Target, a bacterial DUF4911 domain-containing protein: MKPEAPGVPVEAGAPFTVESVGSDQLVRLHFFVPRAAVSTTRFILEGYDHLGVQTSEPGSSHVTWTVPAALRPDAEALLADLLTRLR

Starting nanobody, numbered sequentially along its chain: QVQLVESGGGLVQAGGSLRLSCAASGFTFPIEAMAWYRQAPGKEREWVAAIDVDSGGPRYADSVKGRFTISRDNAKNTVYLQMNSLKPEDTAVYYCNVLVLLGSLSADNYWGQGTQVTVSA

Co-folded model of the target and the binder:
């Protein structure tokens, strides 16, 4: 019997990644949601005054939140909660 | 049984190329997207590239644009990452990820075991 290749998730609780951009004044949070959920993530972000801006390409499940570096902890907390709810 | 199997990592000199593969099998829910991430020792995991299964073009992190190309083979349910012009800062464990639809707004992620890429100066 051939051994099963490992397919176990490396980490289920870290659904996004962070990229510093430009002069390190901004960060991008990269995450993935069903394409149908992209408008929901935008609506939620826009409910938090001046937290950040969402961008995504048409038809893509890849979403980016661009936020001031100083607000990174707030944005991460919101995103972690949101992604848990979309599971 | 759900499986993601990465392969293609190794040691290469700066300026060289490698091609990573990730074969997905055993999924009973639709796959929405496939992506590559990487993590170097002592650093946070970062997204590298992604491709949606049936819409949207490939997407890349700024640090790899023009050097890396993601592609899919629908018949084999396999995603590839062609890595050209490799730099020592590309050294990391590379992970395959699939986003699986559980409902119209609901999804989960599955991760592979990782494959080591080492780029020597």
């Amino acid at each position: 019997m051939k051994p099963e290749a490992p397919g176990v998730p490396v980490e289920a609780g870290a659904p996004f990644t962070v990229e510093s951009v430009g002069s390190d004044q901004l960060v991008r949070l990269h995450f993935f949601v069903p394409r149908a959920a992209v408008s929901t993530t935008r609506f939620i972000l826009e409910g938090y005054d001046h937290l950040g801006v969402q961008t995504s390409e048409p038809g893509s499940s890849h979403v980016t939140w661009t936020v001031p570096a100083a607000l990174r902890p707030d944005a991460e907390a919101l995103l972690a909660d949101l992604l848990t709810r979309l599971r | 049984q759900v499986q993601l199997v990465e392969s293609g990592g190794g040691l290469v000199q700066a300026g060289g190329s490698l091609r990573l593969s990730c074969a997905a099998s055993g999924f009973t829910f639709p796959i929405e997207a496939m992506a590559w991430y990487r993590q170097a020792p002592g650093k946070e995991r970062e997204w590298v590239a992604a491709i949606d299964v049936d819409s949207g073009g490939p997407r890349y992190a700024d640090s790899v644009k023009g050097r890396f190309t993601i592609s899919r083979d629908n018949a084999k349910n396999t995603v590839y990452l062609q890595m050209n012009s490799l730099k020592p800062e590309d050294t990391a464990v590379y992970y395959c990820n699939v986003l699986v639809l559980l409902g119209s707004l609901s999804a989960d992620n599955y991760w592979g075991q990782g494959t080591q890429v080492t780029v020597s100066a």

All structures and binding outcomes here are computed predictions, not measurements.

## Candidate 1

What does E32->D/D54->E/S55->T/L99->F in the nanobody do to binding?

Result: It weakens predicted binding, so the starting design remains the parent. In CDR1, the shorter D32 keeps the salt bridge to target R35 and gains a hydrogen bond to target S61, but gives up glutamate's packing on target P34 and R35 and its bond to the R35 backbone. In CDR2, position 54 loses its salt bridge to target R35, position 55 its hydrogen bond there, and D52 part of its hold on target S61. F99 in CDR3 touches more of the target, apparently without making up for these losses.

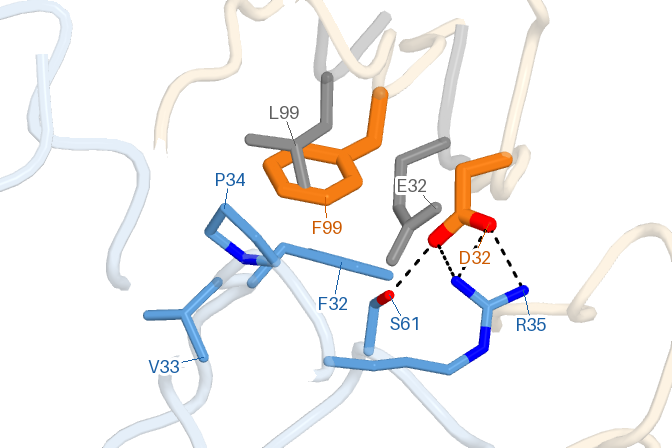
L99->F and E32->D near target F32, R35 and S61, with old side chains gray, new ones orange and target residues blue. In every panel, a dashed line is a polar contact in that particular model; some don't hold up in repeat predictions, and the text doesn't count them.

## Candidate 2

Is E32->L/D52->H/D54->E/S106->M a stronger binder, a weaker binder, or no different?

Result: A far weaker binder, by prediction. The model cannot place it reliably, so only the parent's contacts offer clues. Leucine cannot reproduce the salt bridge from binder E32 to target R35, and histidine may fit poorly where binder D52 hydrogen-bonds to target S60 and S61.

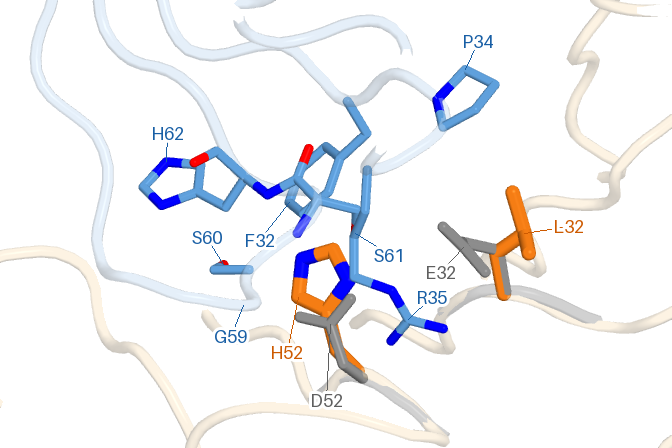
D52->H and E32->L overlaid on the parent's pose, beside target R35, S60 and S61.

## Candidate 3

Would S55->N/S106->G outcompete the parent for the target?

Result: No, it is predicted to lose. Binder S55 hydrogen-bonds to target R35 and the backbone of target G59, whereas asparagine only grazes G59. Binder G106 still bonds to the backbone of target L86, using its own backbone, which makes position 55 the likelier cost.

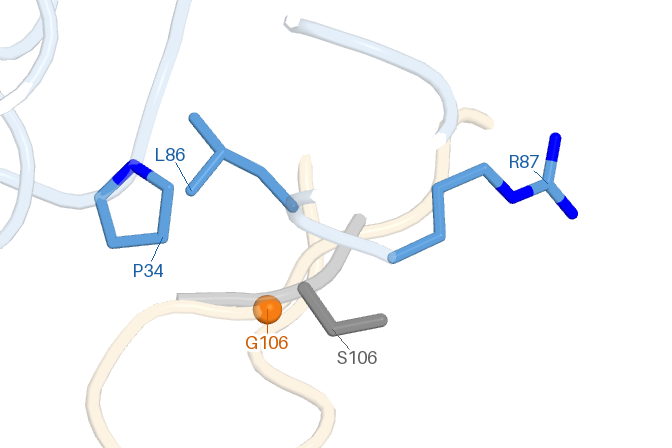
S106->G beside target P34, L86 and R87.

## Candidate 4

What does L101->F/S106->T do to binding?

Result: It greatly weakens predicted binding, leaving no trustworthy pose. In the parent's CDR3, L101 rests on target P34 and S106 bonds to the backbone of target L86. An aromatic ring and a branched threonine may crowd this patch, though their effects cannot be separated.

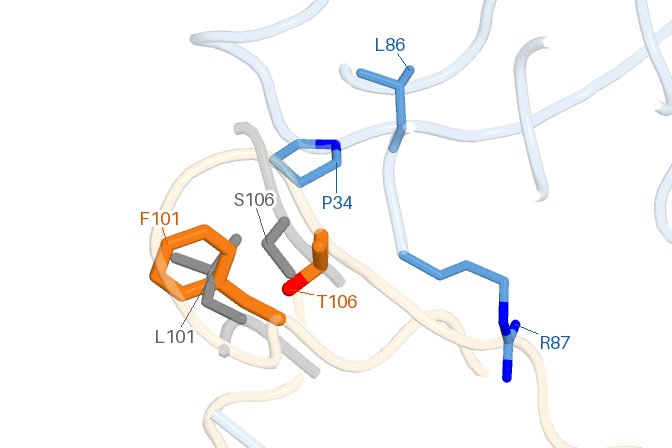
S106->T and L101->F near target P34, L86 and R87.

## Candidate 5

Where does E32->Y/D52->Y belong: stronger binder, weaker binder, or no change?

Result: Much weaker in the model, with no dependable placement. The parent's acids suit the positive charge of target R35 and the hydroxyls of target S60 and S61. Tyrosines remove the negative charges and add bulk, probably disrupting this polar network.

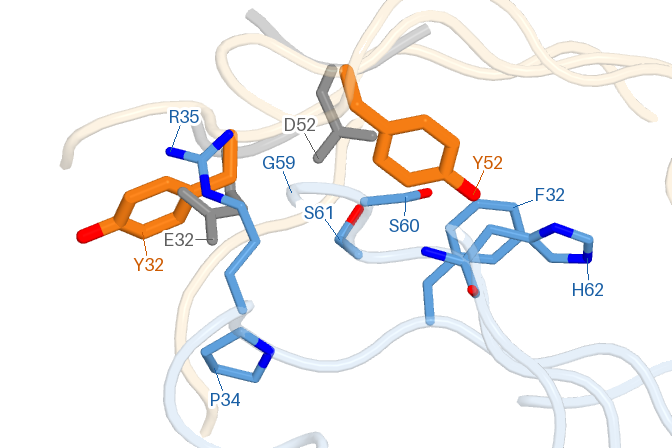
D52->Y and E32->Y superimposed on the parent's pose, near target R35, S60 and S61.

## Candidate 6

Would E32->W/S106->W beat the parent to the target?

Result: No, it is expected to lose badly, and its position on the target is uncertain. Tryptophan cannot replace the charge pairing of binder E32 with target R35. It may also be too large where binder S106 approaches the backbone of target L86.

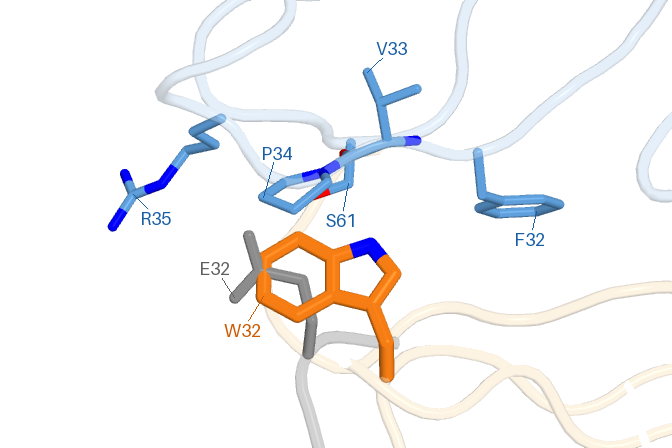
E32->W beside target P34, R35 and S61.

## Candidate 7

How does D52->T/D54->R/L99->S/L105->R affect binding?

Result: Predicted binding falls sharply, and no reliable complex emerges. Binder R54 puts a positive charge where aspartate pairs with target R35, suggesting repulsion. The parent's L99 covers target F32 and V33, and its L105 lies on target A36 and A37; a small serine and a charged arginine may sacrifice that packing.

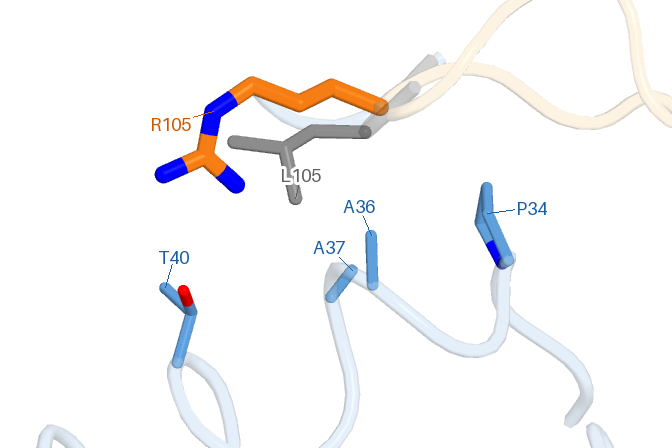
L105->R near target A36, A37 and T40.

## Candidate 8

Is A35->L/D52->S/L99->I/Y110->P stronger, weaker, or unchanged as a binder?

Result: Far weaker, as computed, with no settled pose. Binder A35 only brushes target F32 while binder L99 sits against it, so a larger residue and a differently branched one could disturb the fit. Serine may also miss the bonds that binder D52 makes. Binder Y110 has no lasting target contact, but proline could distort CDR3.

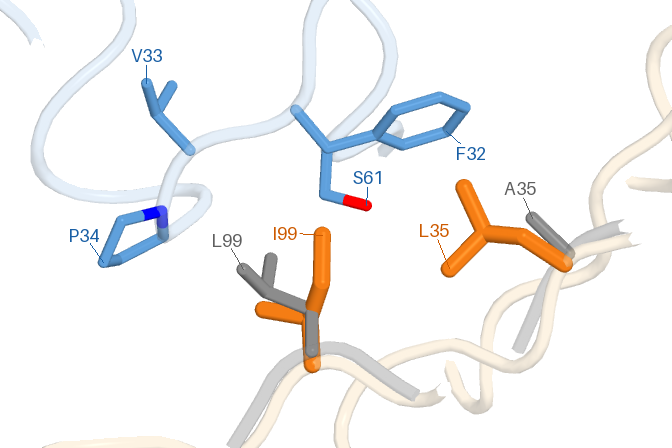
L99->I and A35->L placed on the parent's pose, around target F32 and V33.

## Candidate 9

Would A33->S/D54->E outcompete the parent?

Result: Yes, the prediction says it would, and it becomes the parent. Binder A33 hardly reaches target S61, while serine adds a hydroxyl that hydrogen-bonds to it. Binder E54 lies against target R35 in place of aspartate's salt bridge, and binder D52 stops packing on target S61. The new bond is a plausible source of the gain, but neither change is tested alone.

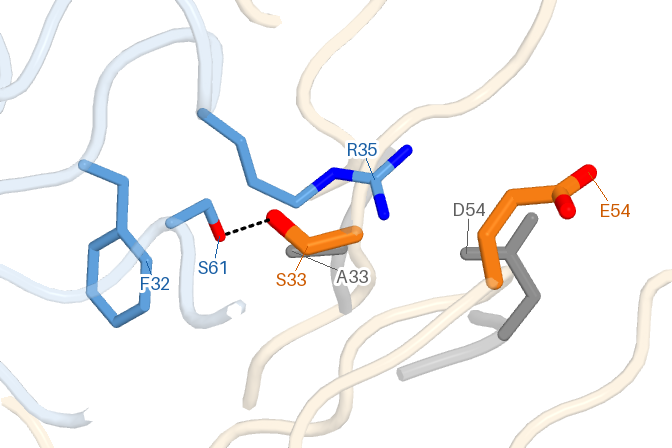
A33->S and D54->E with target F32, R35 and S61.

## Candidate 10

What does L102->P/L105->M do to binding?

Result: It weakens modelled binding severely, and the pose becomes unreliable. Binder L102 makes no consistent target contact, and methionine keeps the hydrophobic character of binder L105 beside target A36 and A37. The contacts therefore explain little, although proline may restrict the shape of CDR3.

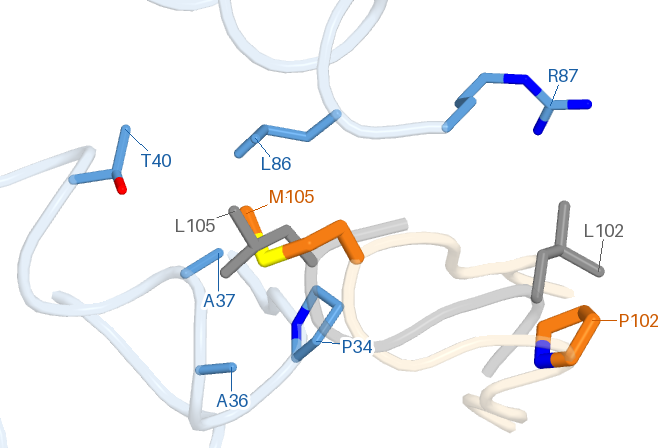
L105->M and L102->P near target P34, A36, A37 and T40.

## Candidate 11

Which bin fits A50->N/L101->P/L105->Y/A107->S: stronger, weaker, or no change?

Result: A much weaker predicted binder, which the model cannot seat convincingly. In the parent, A50 meets target F32, L101 and A107 meet target P34, and L105 meets target A36 and A37. Added polarity, extra bulk or a loop proline could each spoil these nonpolar contacts.

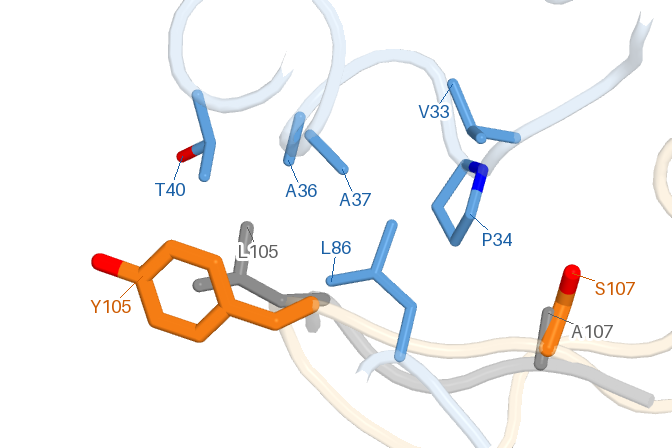
L105->Y and A107->S overlaid on the parent's pose, by target P34, A36, A37 and L86.

## Candidate 12

Would G57->I/P58->T win the target from the parent?

Result: Yes, it is predicted to, and both changes carry forward. Neither original CDR2 residue holds a steady contact. Binder I57 now packs against target G59, while binder T58 stays unengaged and binder S55 loses its hydrogen bonds to target R35 and G59. The new packing, or an altered loop shape, may outweigh that loss.

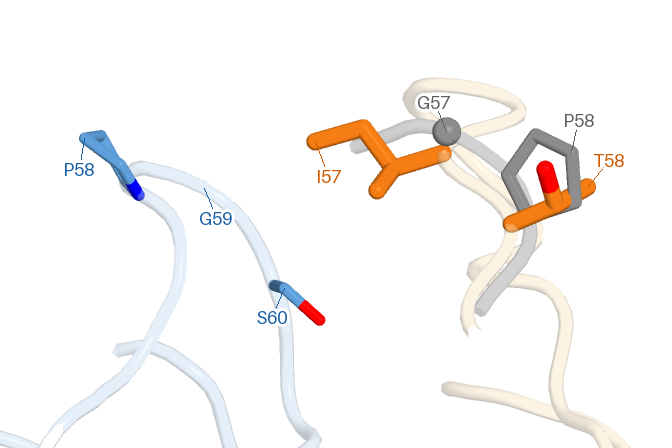
G57->I and P58->T beside target P58, G59 and S60.

## Candidate 13

How does E32->D/D52->E/L105->Y/S106->N affect binding?

Result: Computed binding drops steeply, with no credible pose. Both acids keep their charge but change length, so reach may matter around target R35, S60 and S61. The CDR3 changes could equally be responsible, replacing the parent's L105 on the target helix and its S106, which now bonds to the backbone of target R87.

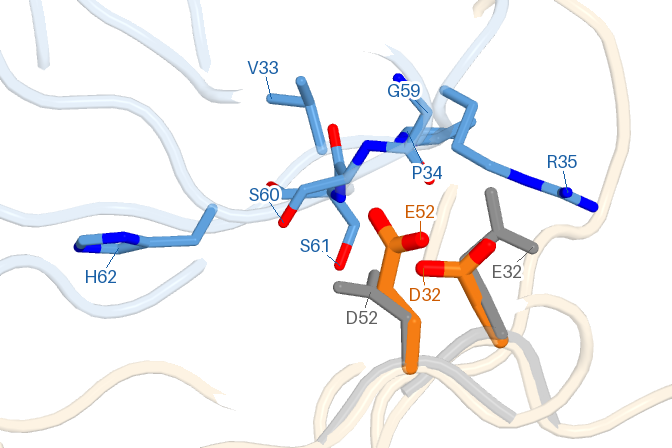
D52->E and E32->D mapped onto the parent's pose, near target R35, S60 and S61.

## Candidate 14

On the current parent, is S55->N/S106->G stronger, weaker, or no change?

Result: About no change in predicted binding, so the parent stays. Binder N55 gains a hydrogen bond to the backbone of target G59, while G106 gives up serine's bond to target R87. The same pair hurts in candidate 3, perhaps because binder S55 there still has hydrogen bonds to lose.

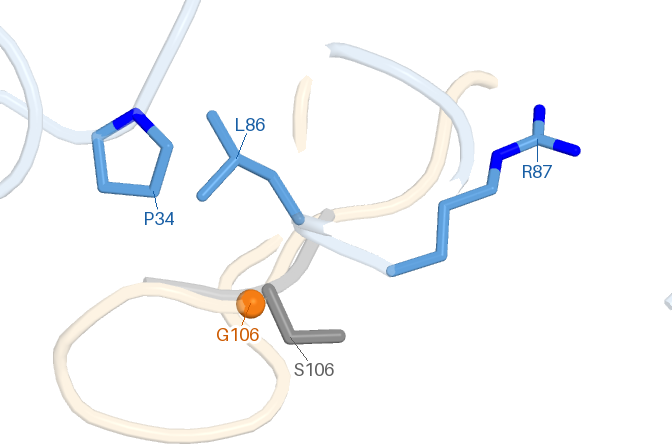
S106->G with target P34, L86 and R87.

## Candidate 15

Would S33->A/I57->T/S106->G/N109->F outcompete the parent?

Result: No, it is predicted to lose by a wide margin. Binder F109 gains packing on target A14, P15 and F32, but the other changes surrender bonds to target S61 and R87 and packing on target G59. Elsewhere, binder W47 and A107 lose their backbone bonds to target T17 and L86, and binder R59 its salt bridge to target E57. A local gain can accompany losses across the interface.

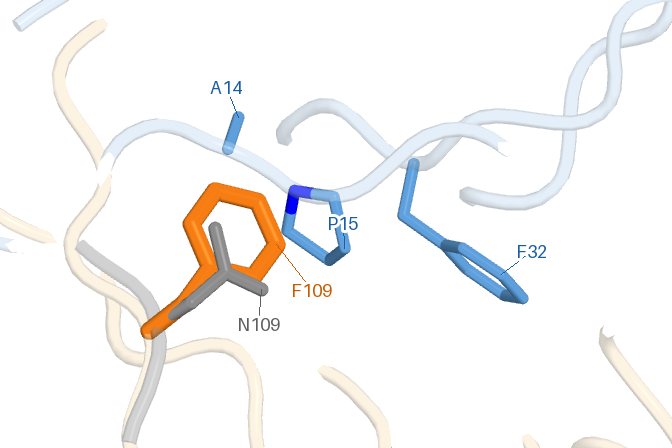
N109->F beside target A14, P15 and F32.

## Candidate 16

What does S55->N/G103->S/L105->Q/S106->G do to binding?

Result: It strengthens predicted binding, and all four changes are kept. Binder L105 offers only packing against target A36 and A37. Glutamine still rests on A37 and adds hydrogen bonds to the A36 backbone and target T40. Binder S103 merely skims target P34, and binder N55 and G106 behave as in candidate 14. Since that pair alone is about neutral, the gain points to G103->S/L105->Q, with glutamine's bonds the likelier explanation.

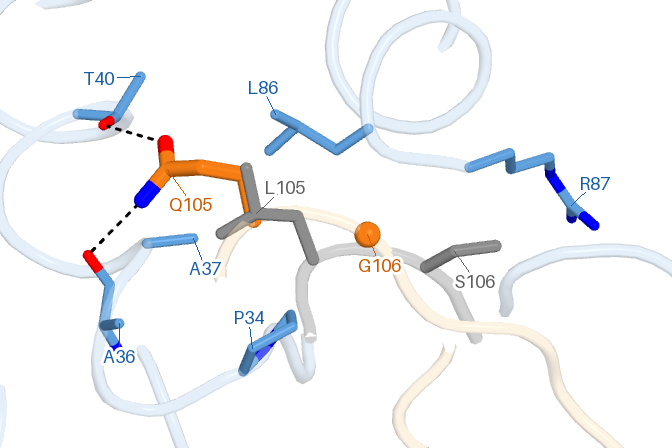
L105->Q and S106->G near target A36, A37, T40 and L86.

## What the predictions favor

The best design is candidate 16, predicted to bind far better than the start, with a confidently modelled interface. It carries A33->S/D54->E/S55->N/G57->I/P58->T/G103->S/L105->Q/S106->G.

Final sequence: QVQLVESGGGLVQAGGSLRLSCAASGFTFPIESMAWYRQAPGKEREWVAAIDVENGITRYADSVKGRFTISRDNAKNTVYLQMNSLKPEDTAVYYCNVLVLLSSQGADNYWGQGTQVTVSA

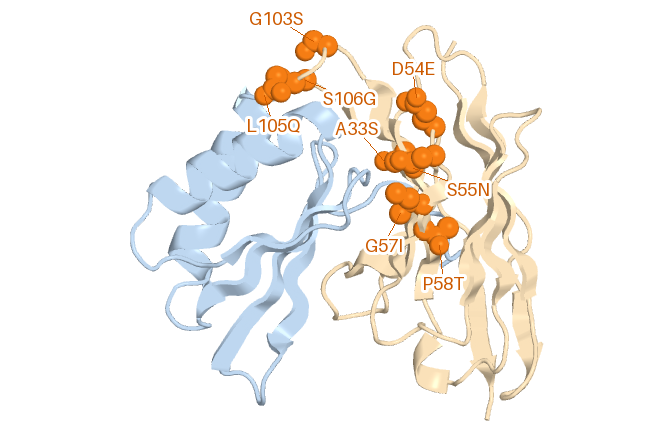
The final complex, with the target pale blue, the binder pale orange and side chains that differ from the start as orange spheres.

The predictions favor acids at binder positions 32 and 54, both glutamates that form salt bridges with target R35 in the final design. The target's G59 to S61 loop suits short hydrogen-bonding side chains, binder S33, D52 and N55, with hydrophobic I57 alongside. Target F32 to P34 calls for nonpolar cover from binder W47, A50, L99, L101 and A107, while the adjoining helix suits a glutamine at binder 105 that can both pack and hydrogen-bond. Around these, binder E44, R59, D62 and D108 pair with target R72, E57, R28 and R87, respectively.

The predictions disfavor candidates that replace binder E32 or D52, put a positive charge facing target R35, or bring prolines or new aromatic rings into CDR3. Those changes always come with others, so each is a caution rather than an isolated effect.